The surface this binder covers, on a DUF952 domain-containing protein from an Acidimicrobiales bacterium, is built largely from loops and short helical stretches. Acidic side chains lie among exposed aromatic rings and small alanines and glycines. The binder, a 68-residue miniprotein, lays two helices across it.

Target sequence: MSIVAPALFHILGADEWAAAQAVGWYEPDGFAAEGFVHLSERDQILRPANLLYRGQADLSLLRIDPARLEAEVVYEPGSHGEAELFPHLYGQLNIDAVDDVIGFPCEPDGSFVLPAGL

Starting binder: QLVVYTPEQRERARALRRQLYAYMKEYRRRVEREALAGGGAEYYQRKAPEYRRLMYFGLRAIEALAAQ

This is the structural model for those sequences.
């Protein structure tokens, strides 16, 4: 049995990621209103991808080691009162917690599938 | 506008953010305890704007201090 927490993931624009690297931390547009960054476990990635990002180009998928995060991760119900719990990062995402950056193109119809080897 | 930090500025910002996050974690824990003690979800919703303001302006202050 592994004692290592599973990786977490975040979808963002490739140029948002480039800007975050210059600063050292990432803060999504909705952060001021919510106070946390939305994260996903591997099997949760496609819900926000297909709900919120459909048809968008130039996206990246960040792979995050939760042990390296500076802010607290709290599992809470999603925005629609769902019973399923999603990881919310209560603070900025420190970029040294990101251990992989994966291109995340949509399919020709605008939908998403998980990248190979994820 | 993109702010480019020197290594020293980045480390100072990191140290200050750790302090802010510790404070915000305790703030959230207190609000959760008060909600459970009888305030309920409505109490939590009333405190959410204060939490957001503290986090946002705390981070803005740290950015200004670190960039000096």
């Amino acid at each position: 049995m592994s004692i290592v927490a599973p990786a977490l993931f975040h979808i963002l624009g490739a140029d948002e990621w480039a800007a975050a690297q210059a600063v050292g931390w990432y803060e999504p547009d909705g952060f001021a209103a919510e106070g946390f960054v939305h994260l996903s476990e591997r099997d949760q990635i496609l819900r926000p991808a297909n709900l919120l990002y459909r048809g968008q180009a130039d996206l990246s998928l960040l792979r995050i080691d939760p042990a390296r995060l500076e802010a607290e991760v709290v599992y809470e119900p999603g925005s629609h009162g769902e019973a399923e719990l999603f990881p919310h990062l209560y603070g900025q995402l420190n970029i040294d917690a990101v251990d992989d950056v994966i291109g995340f193109p949509c399919e020709p119809d605008g939908s998403f599938v998980l990248p190979a080897g994820l | 506008q993109l702010v480019v930090y020197t290594p020293e500025q980045r480390e100072r910002a990191r140290a200050l953010r750790r302090q802010l996050y510790a404070y915000m974690k305790e703030y959230r824990r207190r609000v959760e305890r008060e909600a459970l003690a009888g305030g309920g979800a409505e109490y939590y919703q009333r405190k959410a704007p204060e939490y957001r303001r503290l986090m946002y302006f705390g981070l803005r202050a740290i950015e200004a201090l670190a960039a000096q």

All structures and binding outcomes here are computed predictions, not measurements. Each variant is compared with the parent sequence, the best design up to that point.

## Arg28→Tyr

Arg28→Tyr: a far worse binder, by prediction. In the parent, this first-helix arginine forms a salt bridge with the target's Glu72 and rests against Val74 and Tyr90. Tyrosine offers bulk without charge, and the variant cannot be placed reliably, suggesting that the charge pairing matters.

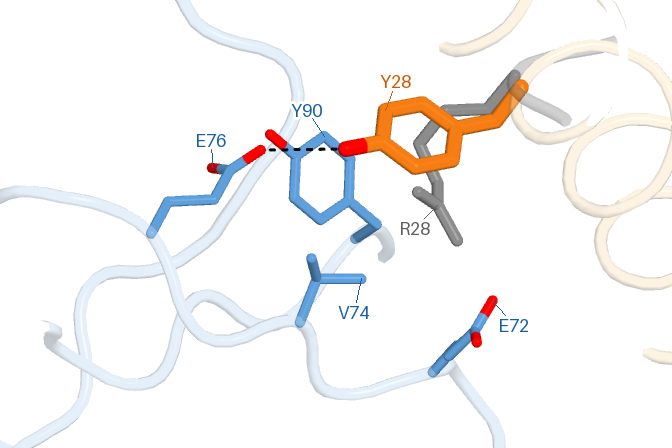
Arg28→Tyr near Glu72, Val74 and Tyr90, with the old side chain gray, the new one orange and target residues blue. Here and below, any dashes link polar atoms that lie close in one sampled model; the discussion ignores those that don't recur across predictions.

## Arg14→Phe

If I had to sum up the prediction for Arg14→Phe, it'd be much worse. Arg14, earlier on the same helix, pairs with the target's Glu70 and Asp96. A nonpolar ring cannot compensate those negative charges, which may be why no trustworthy complex emerges.

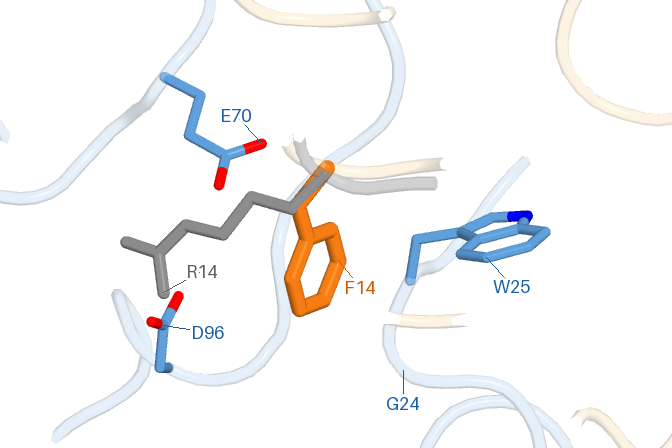
Arg14→Phe beside the target's Trp25, Glu70 and Asp96.

## Tyr51→Arg

The Tyr51→Arg variant is predicted to be a stronger binder than the parent sequence. On the second helix, tyrosine leans on the target's Tyr90. Arginine keeps that contact and adds a hydrogen bond to the backbone of Glu34. Its long stem and positive tip seem suited to an aromatic ring in acidic surroundings. Arg51 is carried forward.

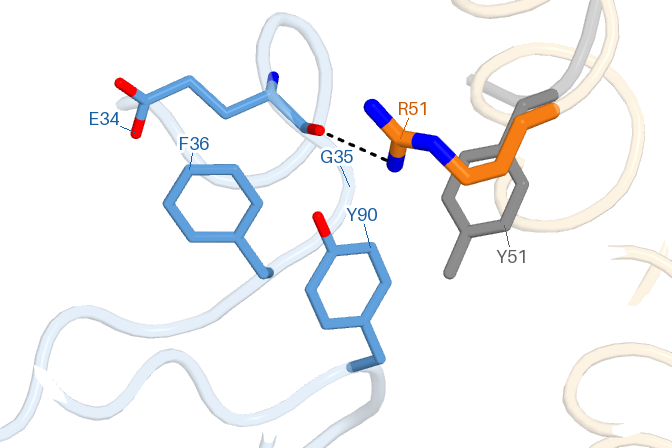
Tyr51→Arg with the target's Glu34, Gly35 and Tyr90.

## Leu2→Met and Arg52→Lys

As a result of Leu2→Met and Arg52→Lys, predicted affinity is neither appreciably gained nor lost. In the binder's opening loop, methionine gives up leucine's contacts with the target's Ala19 and Val23. On the second helix, lysine preserves arginine's hydrogen bond to the target's Ala33 backbone and its contact with Glu34. Both swaps are chemically conservative, and neither is kept.

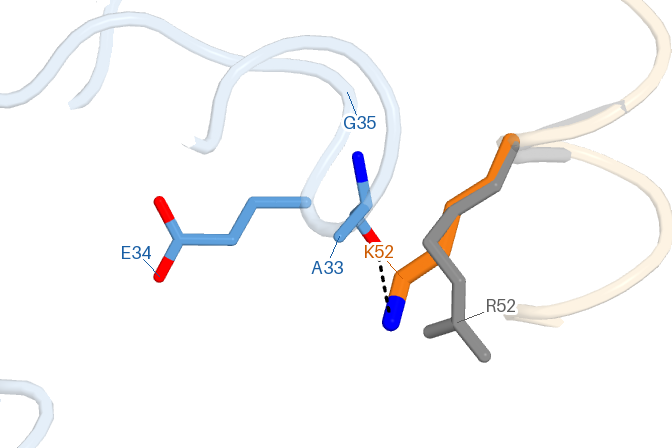
Arg52→Lys next to the target's Ala33, Glu34 and Gly35.

## Tyr21→Glu

As far as modeled binding goes, Tyr21→Glu is highly detrimental. Tyr21, on the first helix, lies across the target's Glu70, Ala71 and Gly91 and hydrogen-bonds to the backbone of Gln92. Glutamate removes the ring and brings negative charge to an acidic patch. Either could explain why the variant finds no dependable position.

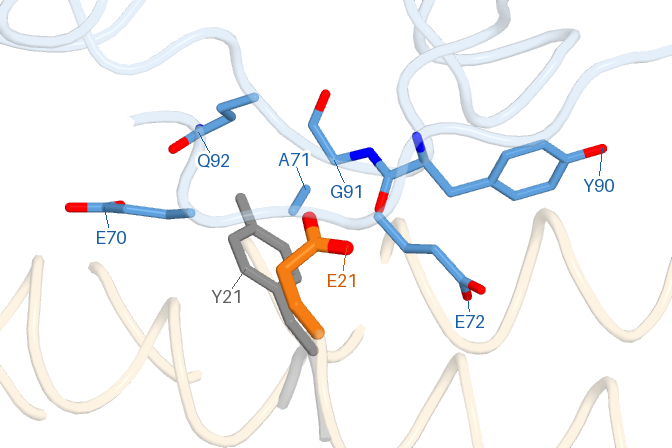
Tyr21→Glu, overlaid on the parent's pose, among the target's Glu70, Ala71, Gly91 and Gln92.

## Arg60→Asp

Arg60→Asp: a much poorer binder in the model. The second helix's Arg60 makes a salt bridge with the target's Glu27. Reversing the charge probably turns attraction into repulsion, and the binder's placement becomes uncertain.

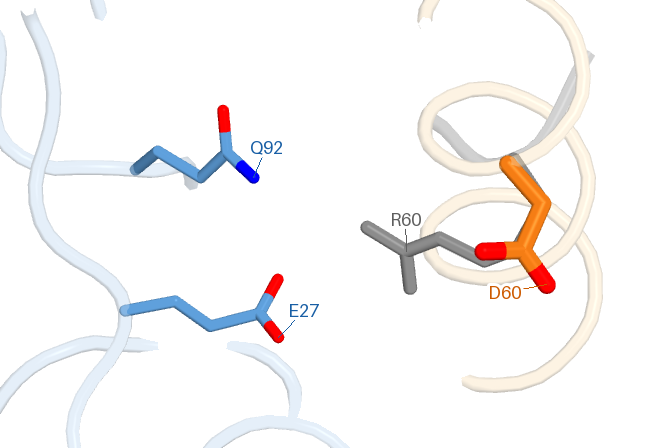
Arg60→Asp with the target's Glu27 and Gln92.

## Glu63→Ile

My short summary of Glu63→Ile would be far worse, as computed. Glu63, late in the second helix, sits close to the target's Glu27, so removing its like charge might seem helpful. Yet the isoleucine variant has no convincing bound arrangement. The parent's contacts don't explain this.

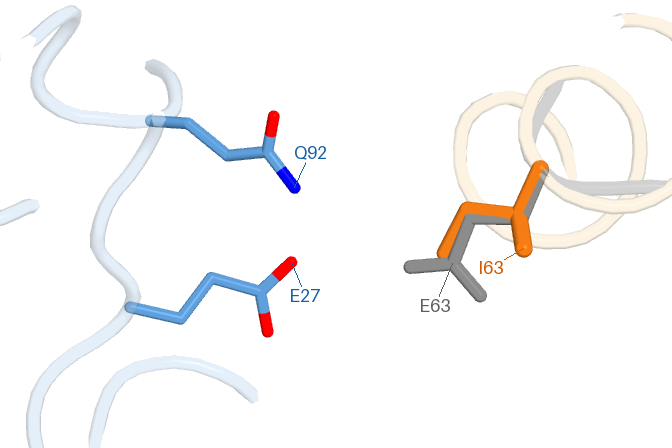
Glu63→Ile, overlaid on the parent's pose, near the target's Glu27 and Gln92.

## Val3→Gly and Arg14→Asn

The variant with Val3→Gly and Arg14→Asn is expected to bind more weakly than the parent. Val3, in the opening loop, only grazes the target's Val23, and glycine makes no lasting contact. Asn14 loses the salt bridges to the target's Glu70 and Asp96 and merely brushes Trp25.

The binder's Arg18 picks up Glu70, perhaps softening the loss, while Arg51 lets go of the target's Glu34 backbone. The missing charge at 14 is the likelier cause, though the pair prevents a firm assignment.

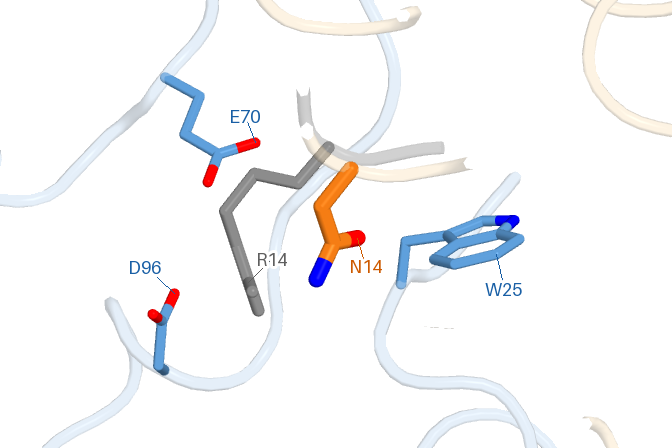
Arg14→Asn beside the target's Trp25, Glu70 and Asp96.

## Tyr21→Trp

With Tyr21→Trp, a great deal of predicted affinity is lost. Tryptophan is aromatic too, but it is wider and lacks the hydroxyl that can reach the target's Gln92 backbone. No reliable complex results, so a ring alone appears insufficient.

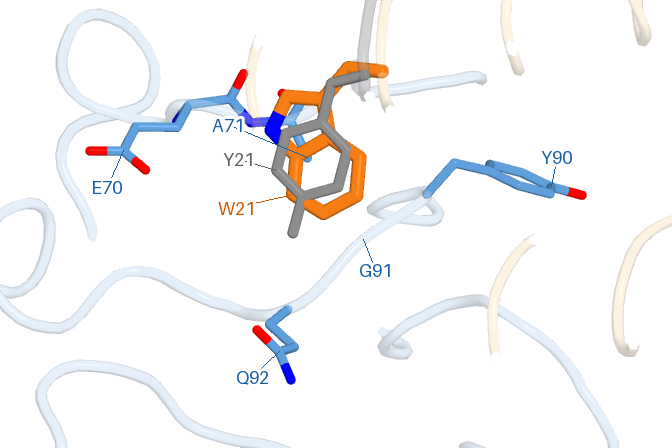
Tyr21→Trp among the target's Glu70, Ala71, Gly91 and Gln92.

## Tyr21→Asn

For computed binding to the target, Tyr21→Asn is very harmful, and the model cannot settle on a placement. Asparagine can form hydrogen bonds, but it is probably too short to reach the target's Gln92 or cover Ala71 and Gly91 as tyrosine does.

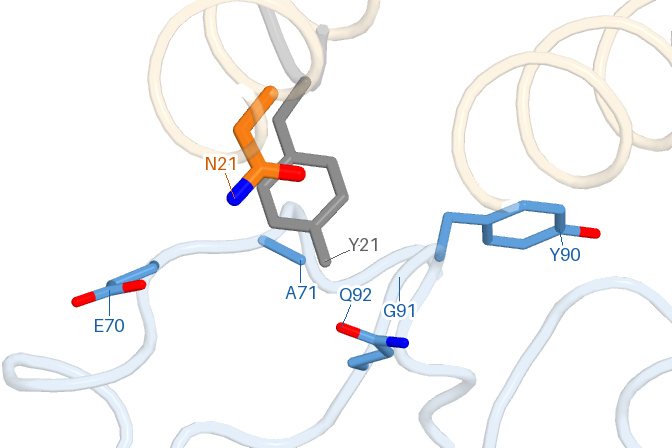
Tyr21→Asn with the target's Ala71, Gly91 and Gln92.

## Leu2→Pro

Leu2→Pro: a better binder, according to the prediction. Leucine touches the target's Ala19 and Val23, whereas proline touches only Val23, so the contacts don't account for the gain. Proline restricts the backbone and may steady the binder's opening loop. Pro2 joins Arg51 in the parent sequence.

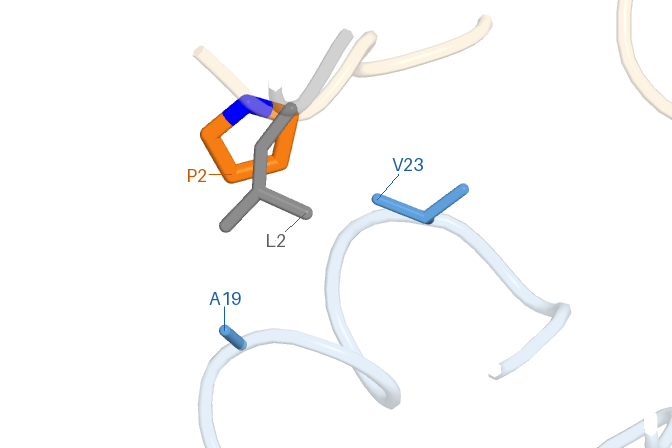
Leu2→Pro by the target's Ala19 and Val23.

## Val4→Ala and Tyr21→Ala

Summed up briefly, Val4→Ala with Tyr21→Ala is predicted to be much worse. Loop position 4 skims the target's Ala22 with either side chain. Ala21, however, scarcely reaches the target's Glu70 and Ala71, and loses Gly91 and the Gln92 hydrogen bond. The binder's Arg51 and Arg52 also drop their bonds to the target backbone. Given the single mutations at 21, the missing tyrosine is the probable cause.

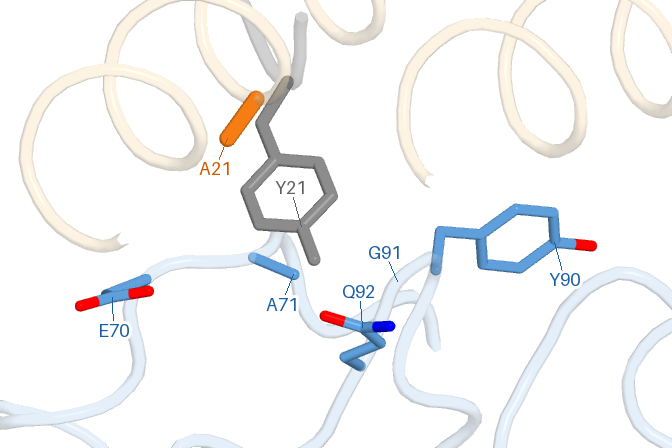
Tyr21→Ala near the target's Glu70, Ala71, Gly91 and Gln92.

## Tyr21→Leu

The Tyr21→Leu variant is modeled as a far weaker binder than the parent. Leucine still sits against the target's Glu70 and Ala71, but misses Gly91 and cannot hydrogen-bond to Gln92. Taken together, the replacements suggest that this site needs tyrosine's combination of length, flat ring and polar tip.

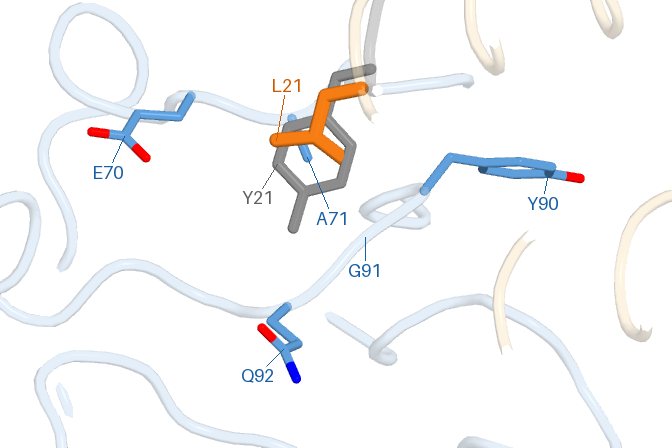
Tyr21→Leu facing the target's Glu70, Ala71, Gly91 and Gln92.

## Arg17→Lys and Arg52→Ala

As a result of Arg17→Lys and Arg52→Ala, predicted affinity is gained. On the first helix, Lys17 matches arginine's contact with the target's Trp25 and its hydrogen bond to Gln92. Ala52 still touches the target's Glu34 but gives up Ala33, including the backbone hydrogen bond.

Elsewhere, the binder's Met55 gains contact with the target's Gly35, Glu63 hydrogen-bonds to Gln92, and Arg51 loses its bond to Glu34. A smaller residue at 52 may let the second helix settle differently, but neither mutation can be credited alone. Both are carried forward.

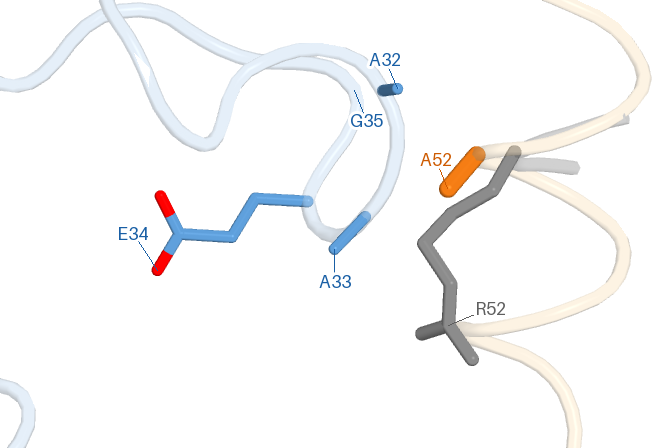
Arg52→Ala alongside the target's Ala32, Ala33, Glu34 and Gly35.

## Arg28→Asn and Arg51→Phe

As far as predicted binding goes, Arg28→Asn with Arg51→Phe is strongly detrimental. Asn28 loses the target's Glu72 and Val74 and has only a glancing contact with Tyr90. Phe51 meets the target's Gly35 and Tyr90, but cannot make the hydrogen bond that Arg51 now forms with Tyr90. The binder's Met55 slips off that ring too. Each mutation removes a positive charge near an acidic surface, so either or both could be responsible.

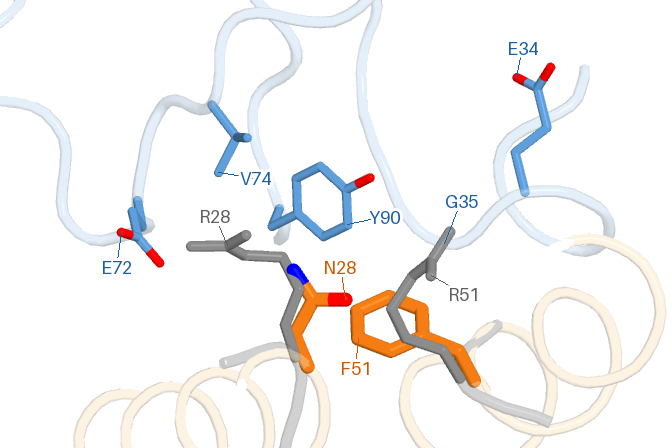
Arg28→Asn and Arg51→Phe around the target's Gly35, Glu72, Val74 and Tyr90.

## Lys25→Tyr

Lys25→Tyr: a far worse binder, as modeled. This first-helix lysine lies along the target's Glu72. Although it makes no salt bridge, a flexible, positive side chain plausibly suits that neighbor better than a bulky neutral ring. The variant's position on the target is unresolved.

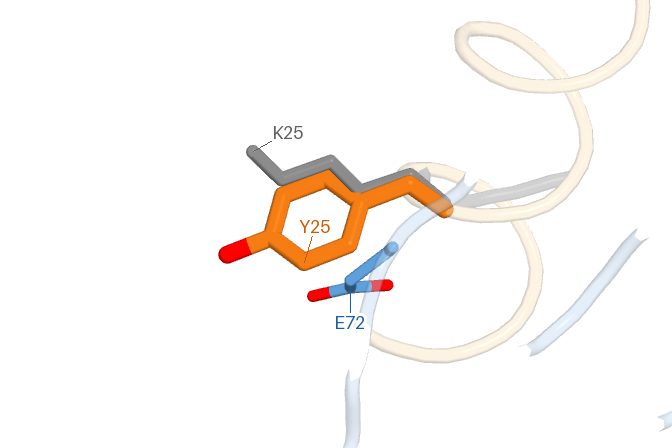
Lys25→Tyr, overlaid on the parent's pose, next to the target's Glu72.

## Arg10→Leu

If I had to sum up the prediction for Arg10→Leu in a word, it'd be neutral. Early in the first helix, arginine hydrogen-bonds to the target's Val23 backbone and rests on Trp25. Leucine keeps only the Trp25 contact, and the binder's Arg28 parts from the target's Val74. Nonpolar contact with the tryptophan may be enough here. The parent keeps Arg10.

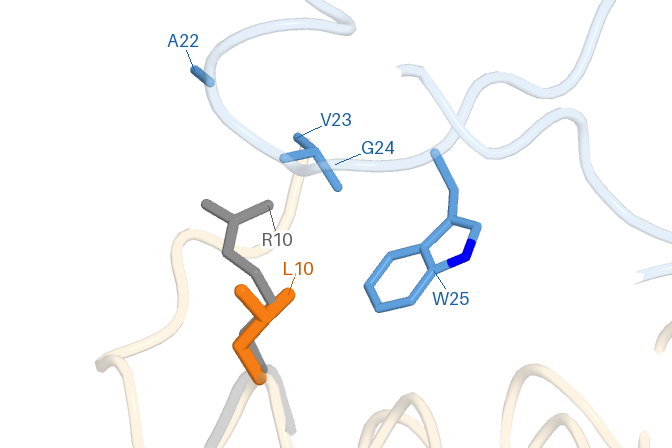
Arg10→Leu near the target's Val23 and Trp25.

## Leu59→Tyr

The Leu59→Tyr variant is expected to bind much more weakly than the parent. On the second helix, leucine nestles against the target's Phe31 and Gln92. Tyrosine retains these and adds Gly91 and a hydrogen bond to the Gln92 backbone. However, the binder's Arg10 and Ala13 lose the target's Trp25, and Arg10 loses its bond to Val23. The larger ring may shift the whole binder, buying local contacts at the first helix's expense.

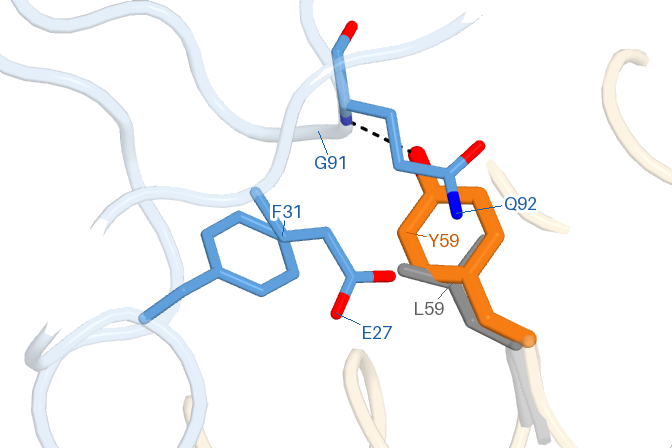
Leu59→Tyr with the target's Phe31, Gly91 and Gln92.

## Arg51→Tyr

With Arg51→Tyr, predicted affinity falls sharply. Arginine lies against the target's Tyr90 and hydrogen-bonds to it, while the tyrosine variant yields no credible complex. The starting binder managed with Tyr51, but positions 2, 17 and 52 have since changed. With Arg52 gone, this stretch of helix may depend more on the charge at 51.

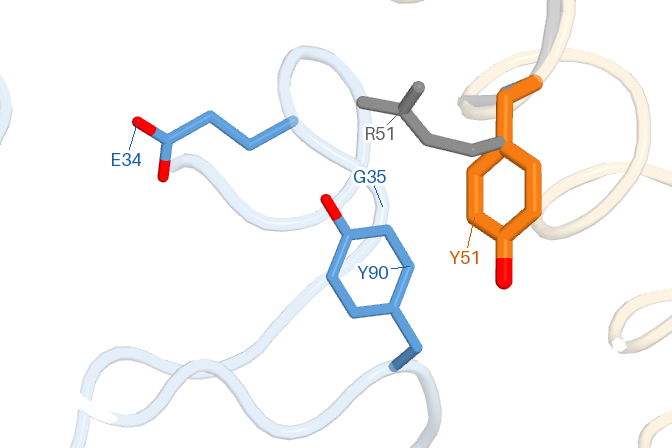
Arg51→Tyr, overlaid on the parent's pose, near the target's Glu34, Gly35 and Tyr90.

## What this target wants

The best design carries Leu2→Pro, Arg17→Lys, Tyr51→Arg and Arg52→Ala. It is predicted to bind far better than the starting sequence, and its interface is modeled with confidence.

Final binder: QPVVYTPEQRERARALKRQLYAYMKEYRRRVEREALAGGGAEYYQRKAPERARLMYFGLRAIEALAAQ

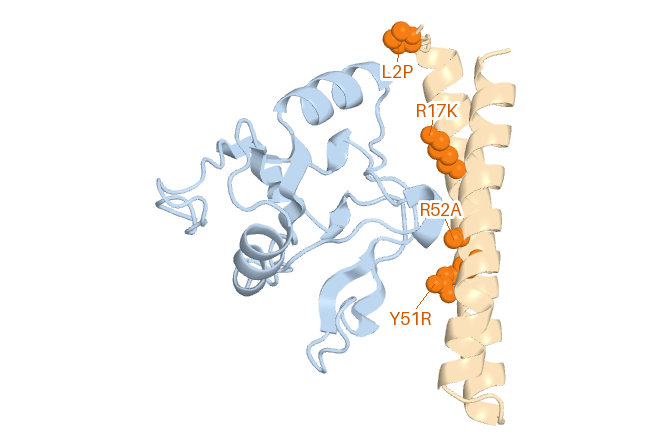
The final complex, with the target pale blue, the binder pale orange and side chains that differ from the start as orange spheres.

The predictions favor a binder that meets the target's acids with long, positive side chains: Arg14 at Glu70 and Asp96, Lys25 and Arg28 at Glu72, and Arg60 at Glu27. They also favor arginine at 51, against the target's Tyr90. At the center they call for tyrosine at 21, covering the target's Ala71 and Gly91 and bonding to the Gln92 backbone. Nearby, Met55 and Leu59 supply nonpolar contact with the target's Phe31, and Lys17 lies against Trp25.

There is more latitude at the edges, where the models favor proline at 2, tolerate leucine at 10, and accept alanine at 52 alongside Lys17. They argue against replacing Tyr21, trading the key positive residues for aromatic or short ones, reversing the charge at 60, enlarging Leu59 to tyrosine, or swapping Glu63 for isoleucine, even though that glutamate sits beside a like charge.